# Fitting a minibinder to an Asgard flavodoxin-like protein

Let's begin with the surface our binder covers. On this flavodoxin-like domain-containing protein from the Asgard group, it spans several helices and the neighbouring strands and loops, mixing hydrophobic side chains with charged and polar ones. Every structure and outcome we'll discuss is computed, and none has been measured in an experiment.

Here is the target: MIRCKTKTLVLYYSLSGRTKIVAEAIYAVVEKETEAELSELKDFTGDQLDNYDLVFVGAPCHDSDIAKPIKLLLEKIPENPQFKLACFVTHSCSPPEKGDYFASLFEQWVGKCSKTMEEVTTSKNINYVGYFRCMGAPSPAIENFIHTSIITDEKVFKEYVEDARKHPDELDIKNAQEFALKIIKESLS

And our starting binder, 66 residues with three helices: QNFADLTPKEMKKLFSDFSKYFDKNIDEDDTVDDLEKYLEKFLKKRVGDDSEKFESYKQLLEAMFF

Folding the sequences together gives this model.
Amino acid sequence: MIRCKTKTLVLYYSLSGRTKIVAEAIYAVVEKETEAELSELKDFTGDQLDNYDLVFVGAPCHDSDIAKPIKLLLEKIPENPQFKLACFVTHSCSPPEKGDYFASLFEQWVGKCSKTMEEVTTSKNINYVGYFRCMGAPSPAIENFIHTSIITDEKVFKEYVEDARKHPDELDIKNAQEFALKIIKESLS
Amino acid sequence: QNFADLTPKEMKKLFSDFSKYFDKNIDEDDTVDDLEKYLEKFLKKRVGDDSEKFESYKQLLEAMFF
């Protein structure tokens, strides 16, 4: 049988549901263009990923690194896999464009997630084709941590949390879908 | 106020200690469902029978790493 379409997996881990929202948005795009599956991490190991041509892997990004369950999956990928890999993460930092204070927090709390992807893909010779990030509403535990330990000014925290609770928003969804389309176009050509 | 008994420095150390414990103790055969056991094992050693701290620290560490 001659295969006519790219076989794509959208794989995610999402305890709070914010990364799941982004995964579903990506899946809605990729399922129109490819033979696509959407799955939670619990159903996969790293060596099962070679069943696909293109894999989108999604995780929350807290404590400046990818969530442990996804990091473990990535470390189990055998060297020289056949699939192309794209990553998407959700985090709770304000955009770094808001000023030096927020840019510093972003570097401290989100910056390693992209570096982890670069390190793993380089060490395993994976064809790494993209990285997407957007804000997601913090869980109550993370909200409290930010309030007590990071953004202690009450006015600044209130403005932060009122915005953060809206994410992923419609613009985030649009941007995730544009990312997915870009990856598909570049991977199919 | 679930985390009011920790200073920011103590919270950062808690994160570092758990991350190191997790990375040193995971087994290649662990499934996703097995990973939460490391959180509970770490916390039992850290706070013992103090159930209020156990639940408080569990919520924080789950949110940060899972």

The binder's first helix runs along the target's Ser149, Phe145 and Lys68. Its second meets Leu41, Pro69 and Leu72, and its third reaches His62, Asp63, Trp109 and Ile142. Each round edits the working design, the best one so far, which for now is this starting binder.

## Round 1: L60F and F66H

According to the prediction, L60F with F66H makes the binder much worse at holding the target. Our Leu60, in the third helix, only grazes the target's Ala141 and Phe145, while our terminal Phe66 rests against its Tyr13 and Pro69. The variant has no reliable placement, so we can't read new contacts. A polar histidine may suit that nonpolar patch poorly, or the added ring at 60 may crowd its neighbours. We keep neither edit.

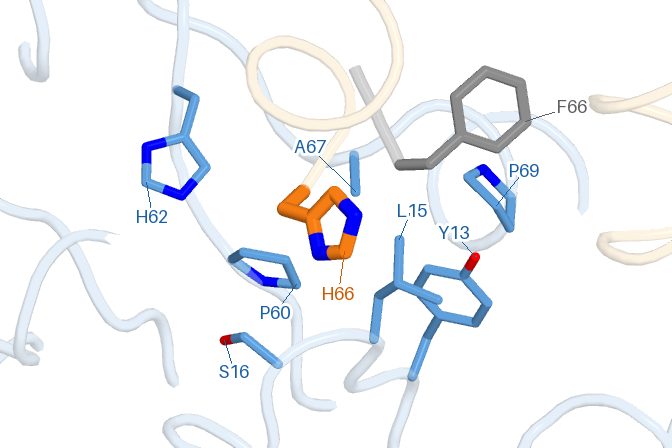
F66H laid onto the earlier pose near the target's Tyr13, His62 and Pro69, with the old side chain gray, the new one orange and target residues blue. Here and below, any dashes link polar atoms that lie close in one sampled model; the description keeps to bonds found in a majority of the models.

## Round 2: I26Q and F66G

Next to the working design, the I26Q and F66G variant is predicted to bind far worse, and we drop it. Our Ile26, in the loop after the first helix, lies against the target's Leu72. Glutamine makes that position polar, and glycine removes the ring that met the target's Tyr13 and Pro69. No dependable pose emerges, plausibly because hydrophobic contact is sacrificed at both sites.

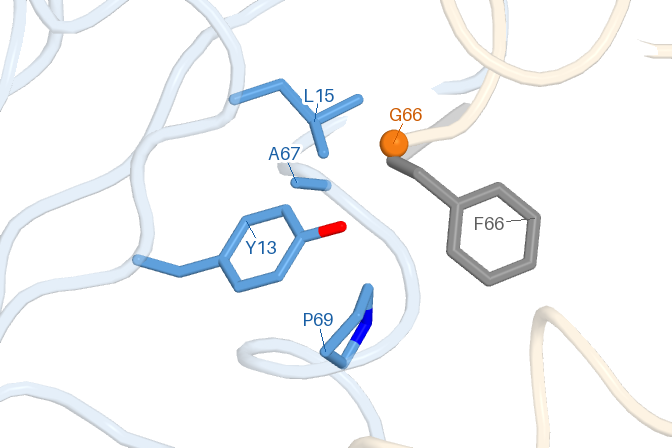
F66G beside the target's Tyr13, Leu15, Ala67 and Pro69.

## Round 3: L60F and F65I

Applied to the working design, L60F with F65I strongly disfavors predicted binding and is discarded. Our Phe65, late in the third helix, leans on the target's Asp63 and Lys68 and makes a backbone hydrogen bond with that lysine. Isoleucine branches close to the backbone and may disturb this arrangement. But the pose is uncertain, and L60F could also be responsible.

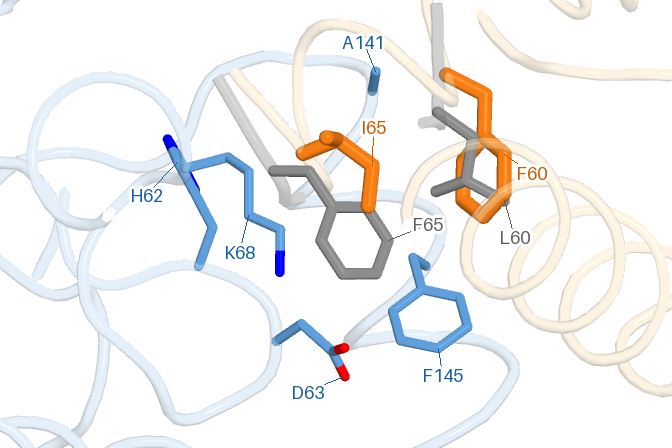
F65I and L60F with the target's Asp63, Lys68, Ala141 and Phe145.

## Round 4: F22E and E62L

In simulations of the complex, the F22E and E62L variant is computed to bind far less favorably than the working design, which stays. In our first helix, Glu22 touches the target's Lys68 as Phe22 did, and adds a salt bridge. But that lysine loses its bonds to our Ser19 and Asp23. Position 62 of our third helix just brushes the target's Leu15 either way. Perhaps the new salt bridge merely replaces an old one, at the cost of a ring that sheltered the lysine's hydrocarbon stem.

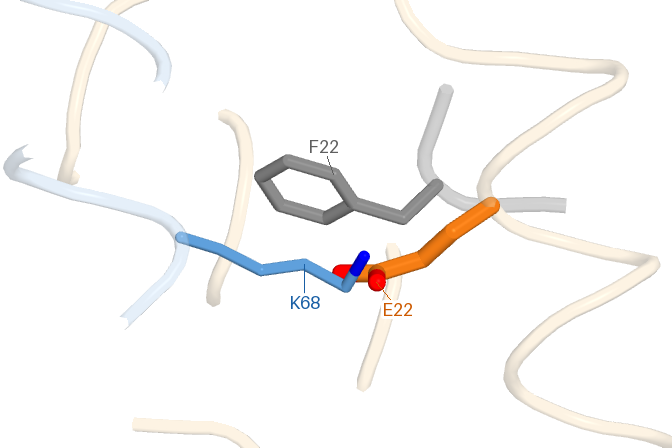
F22E next to the target's Lys68.

## Round 5: E28A and Q59M

E28A with Q59M may render the binder less potent than the working design, the prediction says, so we pass. Our loop residue Glu28 makes a backbone hydrogen bond to the target's Lys76; Ala28 hardly reaches it. Position 59, in the third helix, skims the target's Ala141 before and after. Other contacts are both gained and lost. Alanine has the same backbone groups, so the missing bond suggests a shifted loop.

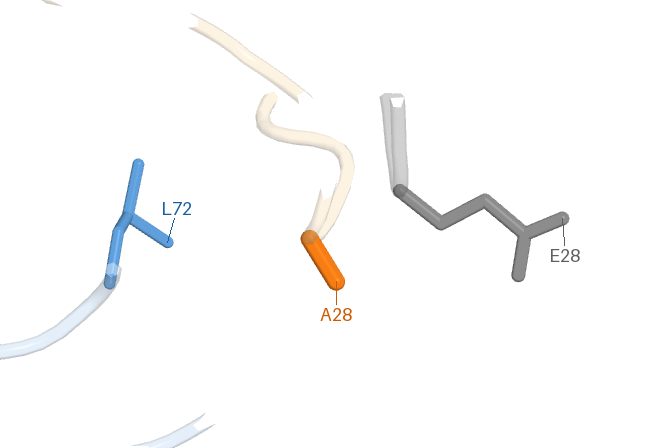
E28A near the target's Leu72, with the old binder laid onto the new pose.

## Round 6: F65A and F66L

According to the prediction, F65A with F66L greatly weakens the binder's hold, and we leave it behind. Both terminal rings go: the one against the target's Asp63 and Lys68, and the one against its Tyr13 and Pro69. With no trustworthy pose, we can suspect lost packing, but can't divide the blame.

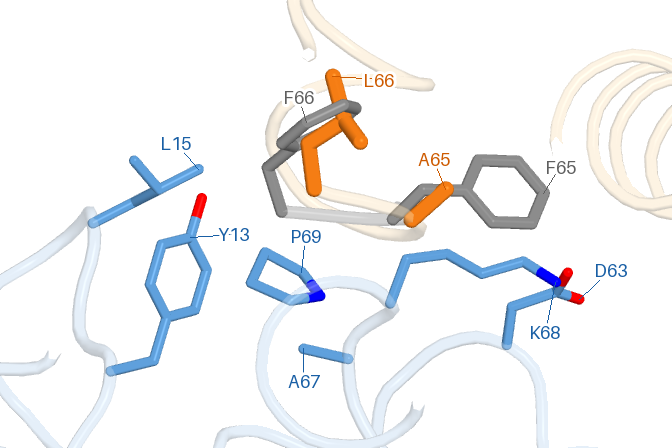
F65A and F66L among the target's Tyr13, Asp63, Lys68 and Pro69.

## Round 7: F15W and I26N

Beside the working design, the F15W and I26N variant is expected to bind far worse, and is rejected. Our Phe15, in the first helix, sits against the target's Asp63 and Phe145. Tryptophan may not fit there, while asparagine at 26 offers a polar group to the target's hydrophobic Leu72. The variant finds no convincing pose, so both explanations remain guesses.

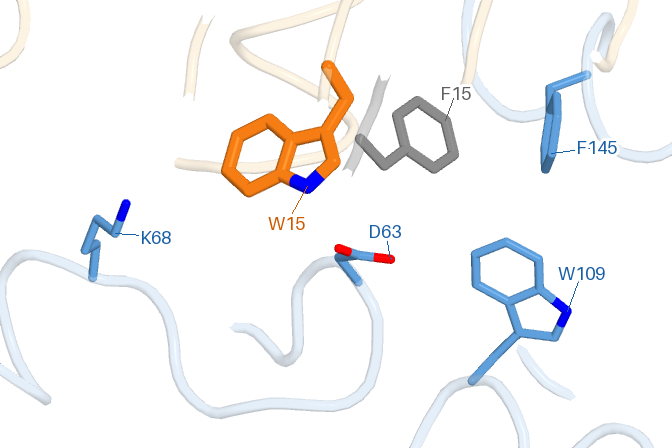
F15W with the target's Asp63, Lys68, Trp109 and Phe145.

## Round 8: M11Y and M64Y

Applied to the working design, M11Y with M64Y favors predicted binding, and we carry both forward. In our first helix, Tyr11 keeps methionine's contact with the target's Phe145 and adds a hydrogen bond to Asn144. In our third, Tyr64 retains the target's Asp63, Trp109 and Ile142, trades His62 for Phe145, and hydrogen bonds to Asp63.

Nearby, our Leu60 settles against the target's Ala141 and our Ala63 backbone bonds to its His62, though our Ser19 releases Lys68. Tyrosine seems suited to hydrophobic patches with polar rims, offering a ring for one and a hydroxyl for the other. The credit belongs to the pair.

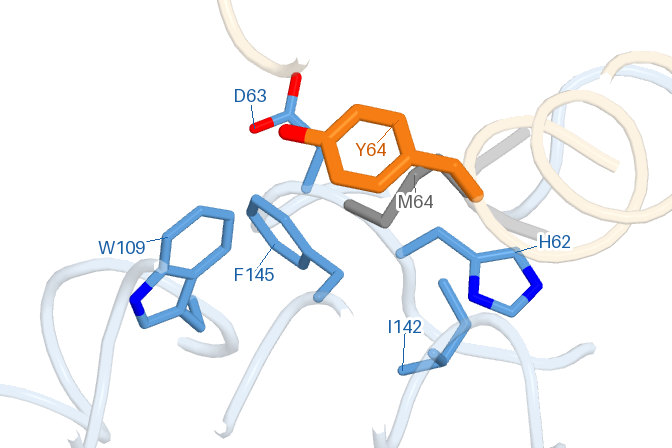
M64Y among the target's His62, Asp63, Trp109, Ile142 and Phe145.

## Round 9: F3L and F66L

In simulations, the F3L and F66L variant is predicted to bind more favorably than the working design, and replaces it. In our opening loop, Phe3 touched the target's Ala141 and Asn144; Leu3 touches Pro140 and Ala141. Leu66 exchanges the ring's packing on Tyr13 and Pro69 for backbone hydrogen bonds to the target's Tyr13 and His62. Our Val32 now meets that tyrosine, although our Tyr11 and Asp30 lose their hydrogen bonds.

Perhaps the smaller leucine lets the chain end settle closer. Its presence here points toward F65A as the trouble in round 6, though the backgrounds differ.

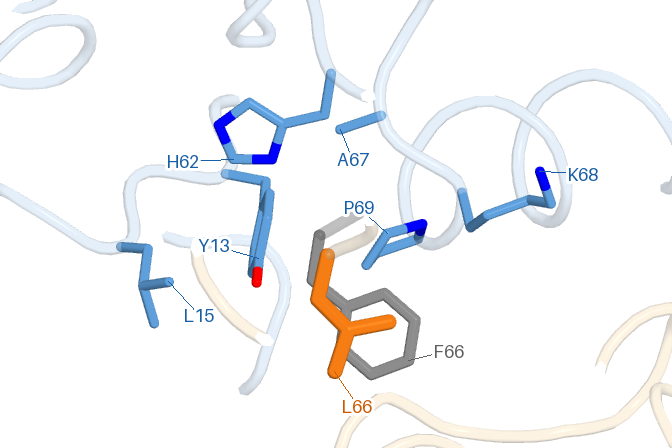
F66L beside the target's Tyr13, His62 and Pro69.

## Round 10: F15L and F22W

F15L with F22W may leave the binder far less potent than the working design, by prediction, so neither stays. Both sit in our first helix: leucine shrinks the contact residue facing the target's Phe145, and tryptophan enlarges the one facing Lys68. No reliable pose results. Shape may matter here beyond simple hydrophobicity.

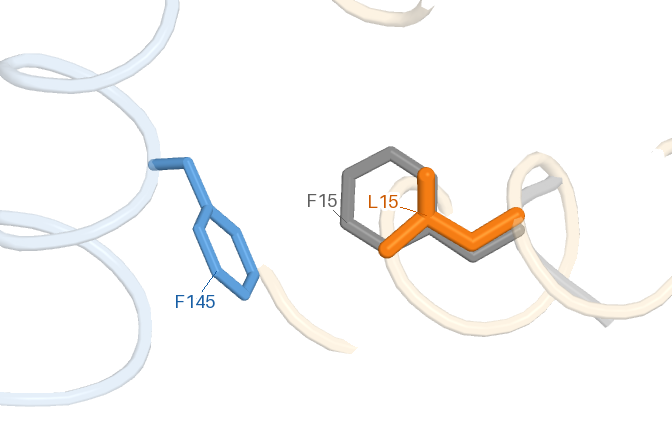
F15L laid onto the earlier pose beside the target's Phe145.

## Round 11: A4Q and T7H

According to the prediction, A4Q with T7H makes the binder worse at holding the target, and we set it aside. Both lie in our opening loop. Gln4, like alanine, only brushes the target's Asn144, and His7 loses threonine's faint touch on Thr148. Our Asp29 gains a salt bridge to the target's Lys76, but our Leu3 leaves Pro140 and our Pro8 leaves Thr148. The larger polar residues may unsettle this end without gripping anything themselves.

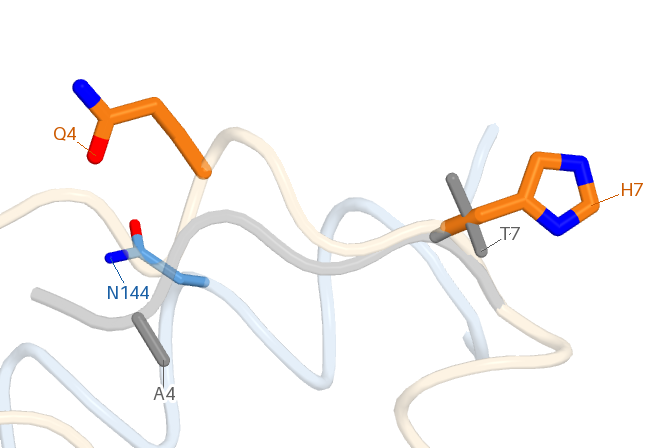
A4Q and T7H near the target's Asn144, with the old binder laid onto the new pose.

## Round 12: L3W and P8A

Next to the working design, the L3W and P8A variant is predicted to bind better, and we adopt it. Our Trp3 covers the target's Pro140 and Ala141, as leucine did, and adds packing and a backbone hydrogen bond with Asn144. Ala8, at the start of our first helix, keeps proline's contact with the target's Thr148 and adds Ser149. Our Tyr11 regains its bond to Asn144, while our Ala63 loses its bond to His62. A broad ring and a small, less constrained residue may together seat this end more snugly.

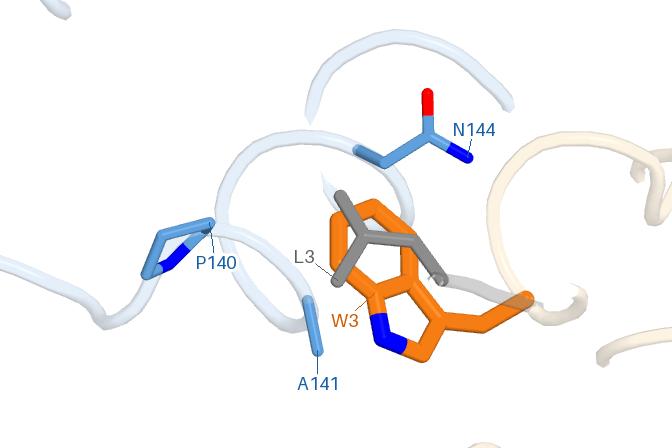
L3W against the target's Pro140, Ala141 and Asn144.

## Round 13: F15W and F65W

Applied to the working design, F15W with F65W sharply disfavors modelled binding, so we decline both. Our Phe15 rests on the target's Phe145, and our Phe65 on its Asp63. With tryptophans there, the binder can't be placed with confidence. At least one site may lack room for the larger ring system.

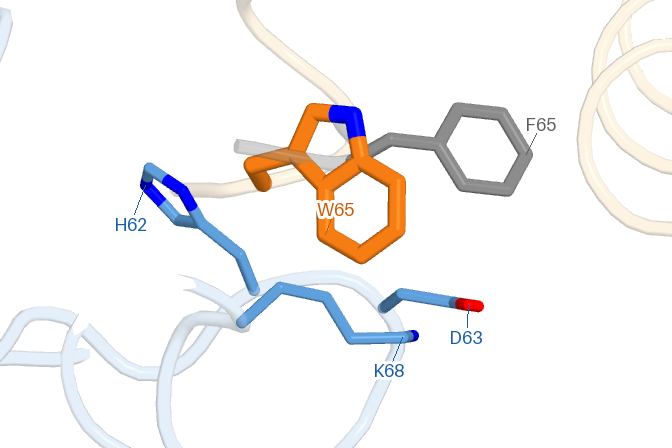
F65W laid onto the earlier pose near the target's His62, Asp63 and Lys68.

## Round 14: E28R and F65L

In simulations, the E28R and F65L variant is predicted to bind less favorably than the working design, and isn't kept. Our Arg28, like the glutamate by this stage, scarcely touches the target's Leu72 and Lys76. Leu65 meets the target's Lys68 instead of Asp63. Despite some gains elsewhere, our Tyr64 comes away from Trp109 and Ile142. Phe65 may help position its neighbour, though placing arginine near a lysine could also cost something.

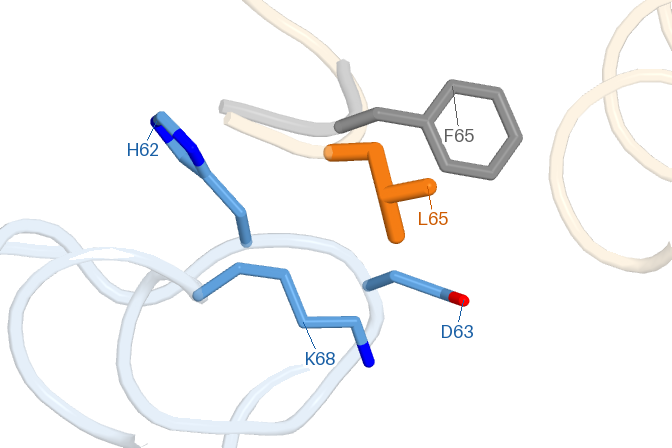
F65L with the target's His62, Asp63 and Lys68.

## Round 15: F15I and L66H

F15I with L66H may render the binder far less potent, according to the prediction, and the working design stands. Isoleucine removes our ring against the target's Phe145, and histidine replaces the leucine whose backbone bonds to its Tyr13 and His62. There is no credible pose to inspect. These edits echo earlier setbacks at both positions, but neither is isolated.

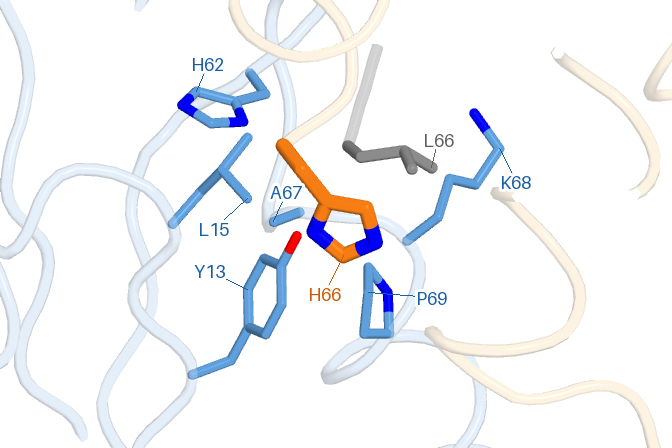
L66H laid onto the earlier pose near the target's Tyr13, His62 and Pro69.

## Round 16: W3Y and Y64F

According to the prediction, W3Y with Y64F makes the binder much worse at holding the target, so we keep neither. Our Tyr3 preserves tryptophan's contacts with the target's Pro140, Ala141 and Asn144. Phe64 preserves the packing and backbone bond, but loses tyrosine's other hydrogen bond to the target's Asp63. Our Ile26 also slips off Leu72. The missing hydroxyl is the natural suspect, though the smaller ring at 3 may contribute.

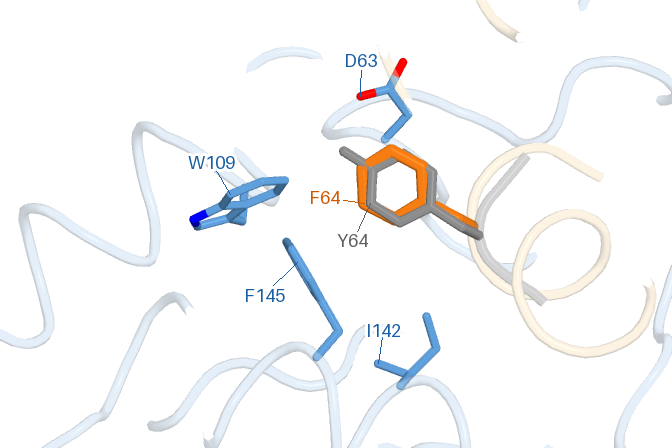
Y64F among the target's Asp63, Trp109, Ile142 and Phe145.

## The resulting design

The best design overall comes from round 12: QNWADLTAKEYKKLFSDFSKYFDKNIDEDDTVDDLEKYLEKFLKKRVGDDSEKFESYKQLLEAYFL

It carries F3W, P8A, M11Y, M64Y and F66L. It is predicted to bind far better than the start, with a confidently modelled interface.

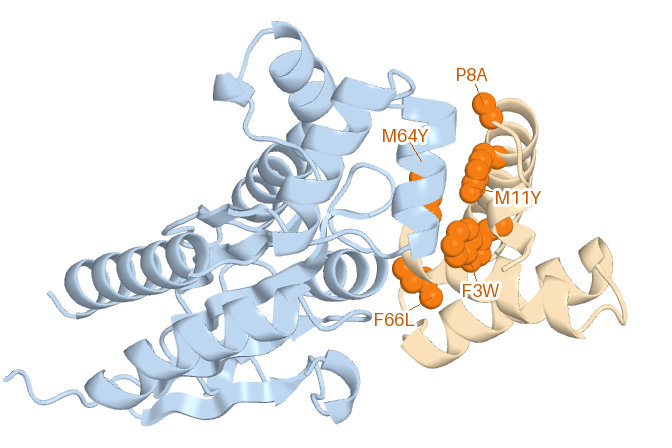
The whole final complex, target pale blue and binder pale orange, with side chains that differ from the start as orange spheres.

## What this target wants

Remembering that every edit came paired, the predictions favor an aromatic core with hydrogen bonds at its rim. That means our Tyr64 bonding to the target's Asp63 while packing against Trp109, Ile142 and Phe145, and our Tyr11 bonding to Asn144. They favor a broad ring at binder position 3 over the target's Pro140 and Ala141, a small residue at 8 beside Thr148 and Ser149, and leucine at 66, its backbone meeting Tyr13 and His62.

They also favor keeping the binder's phenylalanines at 15, 22 and 65, facing the target's Phe145, Lys68 and Asp63, and its hydrophobic Ile26, Val32 and Leu35 across the Pro69 and Leu72 patch. They argue against resizing those rings, putting polar residues at 26, using histidine or glycine at 66, removing the hydroxyl at 64, or trading a ring for a salt bridge to a lysine that already has one.